Researcher: The target is a YrhB domain-containing protein from Pasteurella: MITKQYAQNKIEKLLKSDFKDQVVILEEATIESKFCWVFFYQSKKYIETQDFSYQLAGNAPYIVSKIDGAIEETGTAYNIAHYIDIFENKMKRSKI

The starting binder is a nanobody, numbered sequentially along its chain: EVQLVESGGGLVQPGGSLRLSCTTSTSLSGILATGWYRQAPGKQRELVASILFDGKTKYADSMKGRFTISRDNARNTVFLEMNNLTTEDTAVYYCNAIILDPGGYLSIYWGQGTQVTVSS

Predicted starting complex, target first:
Amino acid sequence: MITKQYAQNKIEKLLKSDFKDQVVILEEATIESKFCWVFFYQSKKYIETQDFSYQLAGNAPYIVSKIDGAIEETGTAYNIAHYIDIFENKMKRSKI
Amino acid sequence: EVQLVESGGGLVQPGGSLRLSCTTSTSLSGILATGWYRQAPGKQRELVASILFDGKTKYADSMKGRFTISRDNARNTVFLEMNNLTTEDTAVYYCNAIILDPGGYLSIYWGQGTQVTVSS
């Protein structure tokens, strides 16, 4: 299984490609589940200034598989438990 | 809008203990993460501990074993128990809440802070 740091590095690379250095992973909110990690991110400027004009919207968290490091983008329409449940159930059905 | 109110700060001697409380204006089960941070004069605000919606906890390495985060969902309150305090623990302690708001905004709300002073 992959490590948290390896998974986080993959997400940081993806975020740098999309946003350069403008965003940061909220490590205090990172979720570990049985078969995945969930990474949340937000604007550095919003975090530093508390100015809502810098707040990202629609910044769905990423799921990273512990098995193979595959990245799945989630959504913002449901709570995070919903997306985790979908992923975990899929992994239970495909696990050997 | 989520409001957070910290309490329990004060003056304590080295080796002493304090319990901080953070009461949220909304249910803790609806909050992704609640955490405690501190900021000493001239330093950056740093994570002390956080507790996730599922009850799992995280601690900064330097706080490990001395500080305990916990929650009471019925009272919408998150606690930080601080033991074996030293002068290096002197700081303003802030609680925060990380919430996925309706409409898909990942928002961070902060309390006003409570002063902890460790001095003989």

Where does it sit?

Modeller: CDR1 and CDR2 lie around target A29 and I31, CDR3 covers target L26, F40 and Q55, and framework residues join in around target E28. The structures are predictions, and every binding outcome is computed from their interfaces rather than measured. Each variant is compared with the reference, the best design so far.

Researcher: What does I98P do in CDR3?

Modeller: It is predicted to be harmful. Isoleucine packs against target L26 and E28, while the proline variant has no reliable pose. Proline may distort the backbone as well as removing that packing.

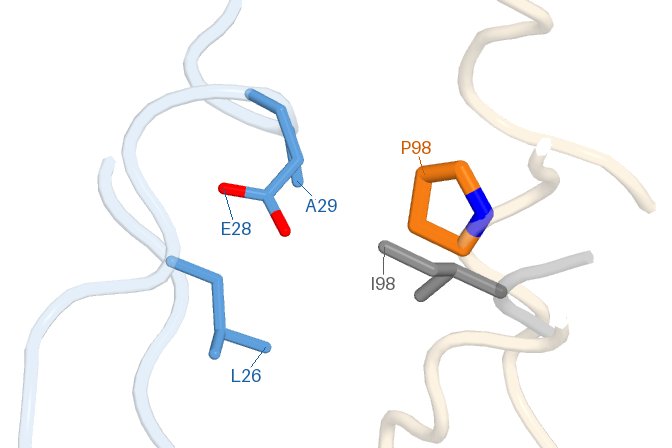
I98P near target L26, E28 and A29, with the old side chain gray, the new orange and target residues blue. Only one of the repeated predictions is pictured each time, with dashes for its possible hydrogen bonds; the text follows the consensus of the predictions, so the two can differ.

Researcher: And I98R?

Modeller: Predicted binding is reduced, with no trustworthy placement. Arginine could in principle pair with target E28, but a compact nonpolar group may fit better beside L26. I98 stays.

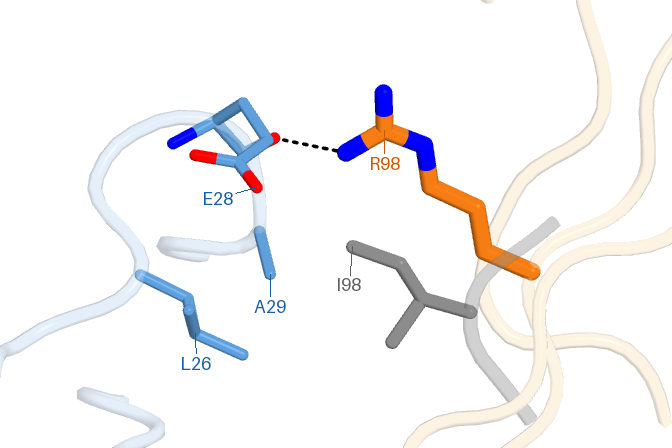
I98R near target L26, E28 and A29.

Researcher: What about L106V, further along CDR3?

Modeller: It is predicted to be harmless, with no clear gain. Leucine touches target L26 and F40, and its backbone hydrogen-bonds to Q42 and Q55. Valine keeps only the Q42 bond but adds packing and a backbone bond with N59, which may compensate. The reference keeps leucine.

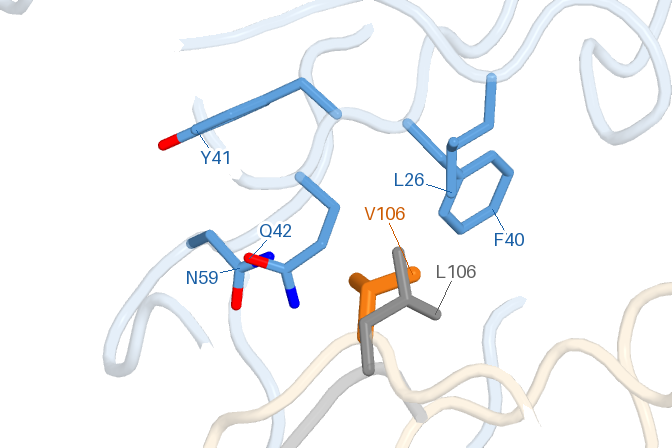
L106V near target L26, F40, Q42 and N59.

Researcher: How does L52R fare in CDR2?

Modeller: It is expected to hurt. Leucine rests on target A29 and I31, whereas the arginine variant cannot be placed confidently. That nonpolar patch probably accommodates a charge poorly.

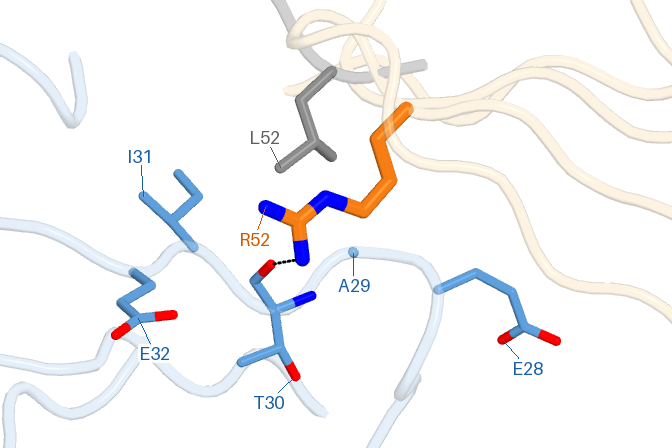
L52R near target A29, I31 and E32.

Researcher: And Y105I in CDR3?

Modeller: Predicted binding is improved, making this the reference. Tyrosine and isoleucine both lie against target Q55 and A57, so the contacts do not explain the gain.

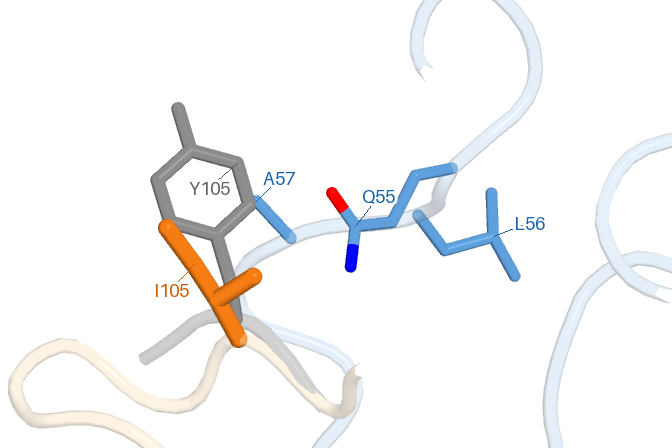
Y105I near target Q55, L56 and A57.

Researcher: What happens with I108W in the same loop?

Modeller: The predicted effect is strongly negative. Isoleucine nestles against target L26, Y46 and I47, with a backbone hydrogen bond to Y46. Tryptophan yields no dependable pose, perhaps because its rings are too bulky there.

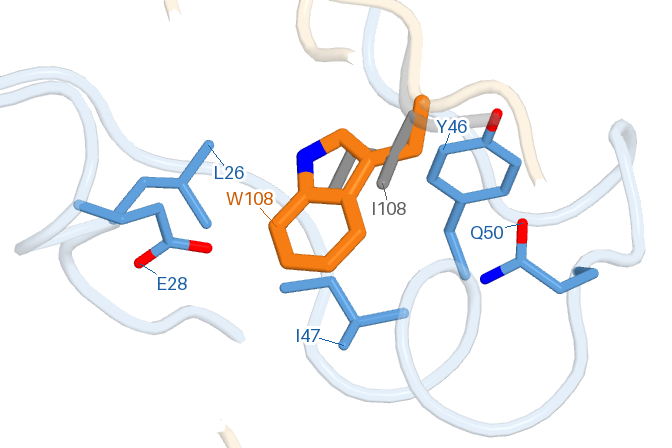
I108W near target L26, Y46 and I47.

Researcher: What about N96K, at the base of CDR3?

Modeller: It is predicted to be helpful and joins the reference. Asparagine only grazes target E28, while the longer, positive lysine forms a salt bridge with it, the likely source of the gain. Binder L100 also reaches target F40, though binder I105 leaves Q55.

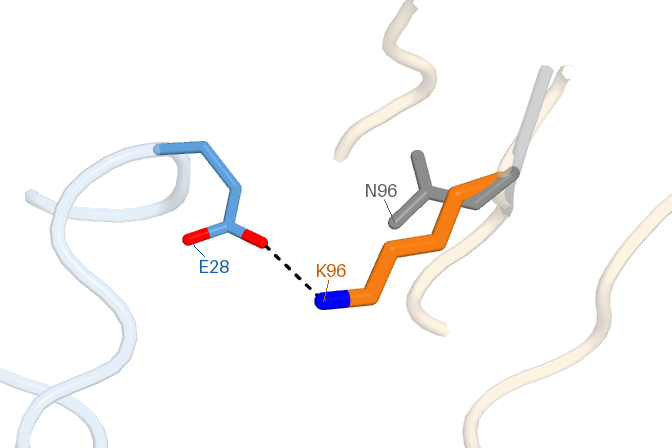
N96K beside target E28.

Researcher: And L100W in CDR3?

Modeller: This replacement is predicted to boost binding greatly and is carried forward. Leucine touches just target F40. Tryptophan keeps that and extends to P61, T76, N79, I80 and Y83, suggesting that its broad rings fill a hollow leucine leaves mostly empty.

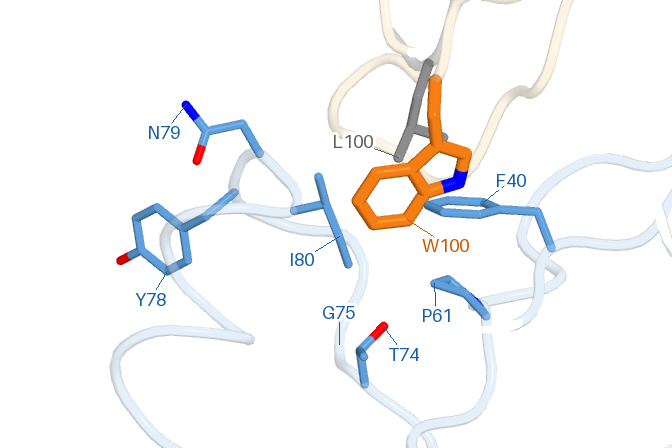
L100W near target F40, P61, N79 and I80.

Researcher: What about D101Y and S107T together in CDR3?

Modeller: The predicted effect is positive, and both enter the reference. Aspartate has no stable contact, and tyrosine merely brushes target T76. Threonine preserves serine's hydrogen bond to target Q55. These contacts explain little, and neither replacement can be credited alone.

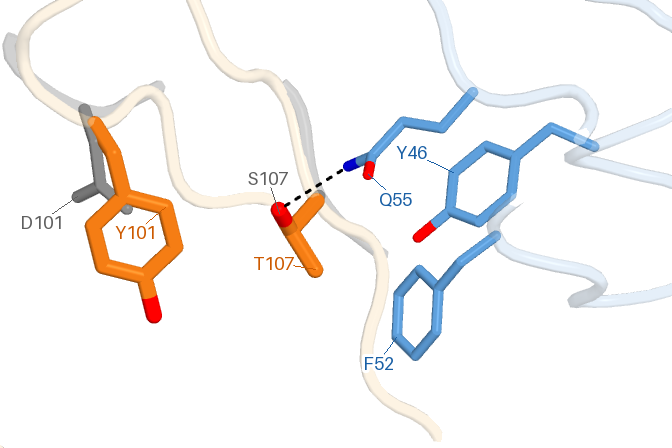
S107T and D101Y, with target Y46, F52 and Q55.

Researcher: How does L32A do in CDR1?

Modeller: Predicted binding is sharply reduced. Leucine packs against target A29 and F40, while alanine holds no lasting contact. Binder W100 also loses target I80, so leucine may support the surrounding nonpolar cluster.

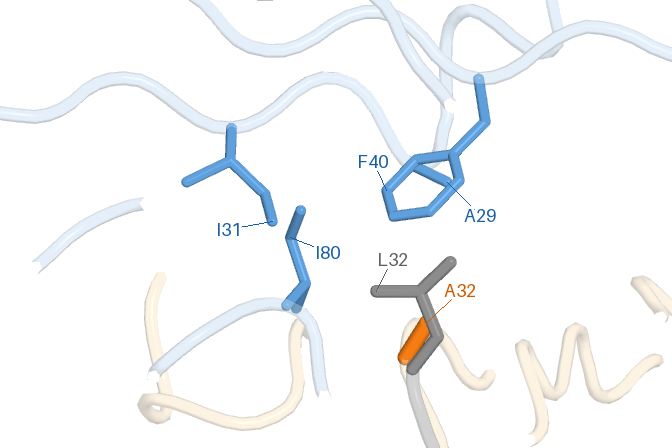
L32A near target A29, F40 and I80.

Researcher: And L106D in CDR3?

Modeller: It is expected to hurt badly. Aspartate retains target L26 and the backbone bonds, even adding hydrogen bonds to Q42 and N59, but loses F40. Binder S50 and I108 also lose hydrogen bonds. Since valine gives up F40 without a predicted penalty in an earlier reference, the likelier problem is burying a charge.

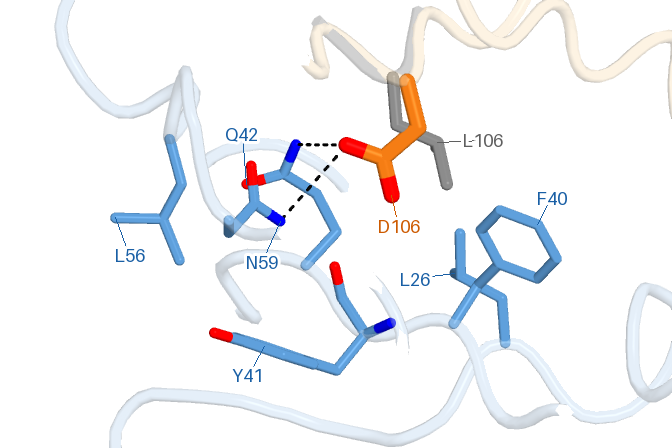
L106D near target L26, F40, Q42 and N59.

Researcher: What about combining I98V and L106F in that loop?

Modeller: The pair is predicted to be very harmful. Valine loses isoleucine's packing on target L26 and scarcely reaches E28. Phenylalanine keeps L26 and F40 and now presses on Q42, but loses the backbone bond to it. Lost packing, crowding or both could be responsible.

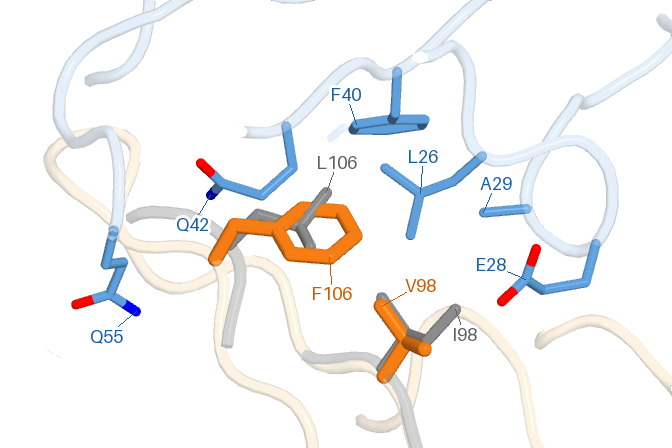
L106F and I98V near target L26, E28, F40 and Q42.

Researcher: And L32P in CDR1?

Modeller: It is predicted to diminish binding greatly. Proline keeps target F40 but loses A29. Together with the alanine variant, this suggests that leucine's reach to both matters, although proline may also strain the loop.

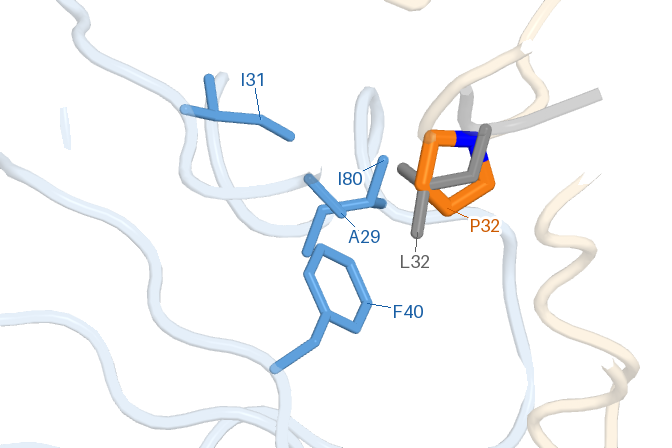
L32P near target A29, I31 and F40.

Researcher: What do K96G and G103S do together in CDR3?

Modeller: They are expected to hurt. Glycine removes the salt bridge to target E28. At binder position 103, glycine makes backbone hydrogen bonds with target G58 and T76, and serine retains only T76. Either loss could contribute.

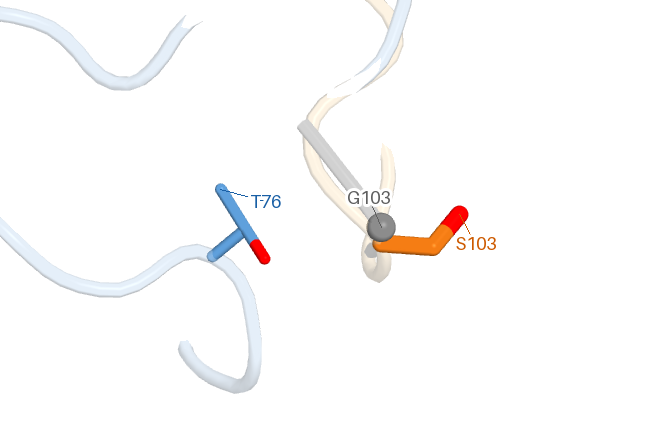
G103S beside target T76.

Researcher: And S50T in CDR2 with G104E in CDR3?

Modeller: The predicted effect is negative. Threonine trades serine's hydrogen bond to the target E28 backbone for packing on that residue. Glutamate loses glycine's backbone bond to target G58, as does neighbouring binder G103. The loop may need glycine's flexibility, but the replacements cannot be separated.

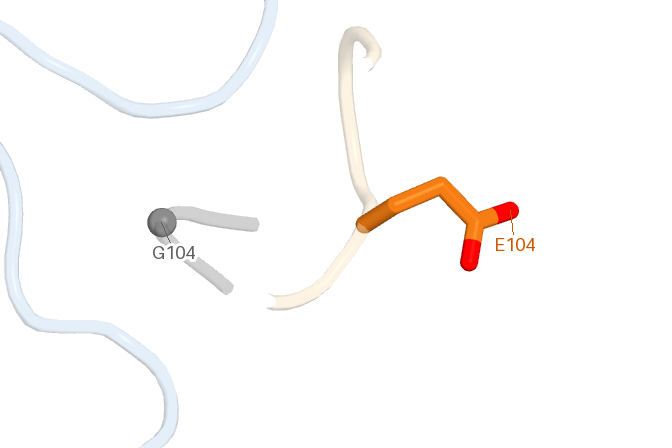
G104E, with the old binder laid onto the new pose and no target residue close enough to draw.

Researcher: What about W100M in CDR3?

Modeller: Predicted binding is much reduced. Methionine keeps target F40 and P61 but loses T76, N79, I80 and Y83. Like leucine, it seems too small to cover this surface.

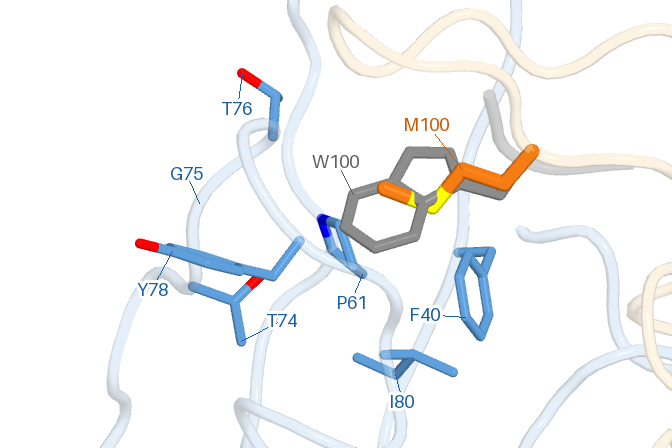
W100M near target F40, P61, T76 and I80.

Researcher: Which design is best overall?

Modeller: The one carrying N96K, L100W, D101Y, Y105I and S107T. Its modelled interface is confident, and predicted binding is greatly improved over the start.

Its sequence is: EVQLVESGGGLVQPGGSLRLSCTTSTSLSGILATGWYRQAPGKQRELVASILFDGKTKYADSMKGRFTISRDNARNTVFLEMNNLTTEDTAVYYCKAIIWYPGGILTIYWGQGTQVTVSS

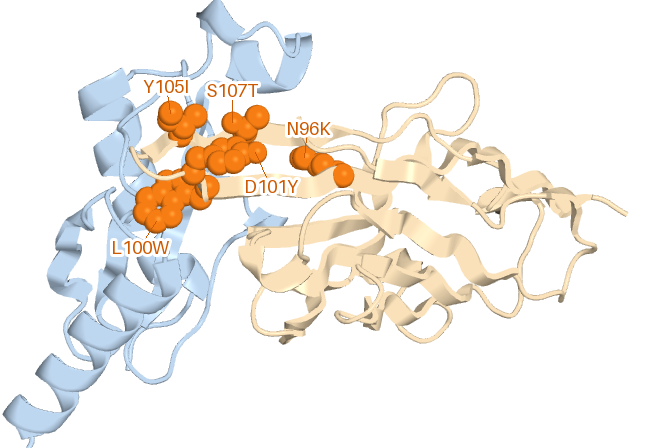
The final complex, with the target pale blue, the binder pale orange and side chains that differ from the start as orange spheres.

Researcher: What does this target want from a binder?

Modeller: The predictions favor a broad aromatic side chain at binder position 100, spanning target F40, P61, I80 and Y83, and lysine at 96 to pair with target E28. Around these, they favor medium-sized aliphatic residues: binder L32 and L52 near target A29, I98 and L106 beside target L26, and I108 against target Y46. Valine is tolerated at 106, and isoleucine is preferred to tyrosine at 105.

Support for binder Y101, T107, S50 and the glycines at 103 and 104 is less certain, because it comes from paired replacements. The predictions argue against charge at binder positions 52, 98 and 106, proline at 32 or 98, tryptophan at 108, and smaller side chains at 32 or 100.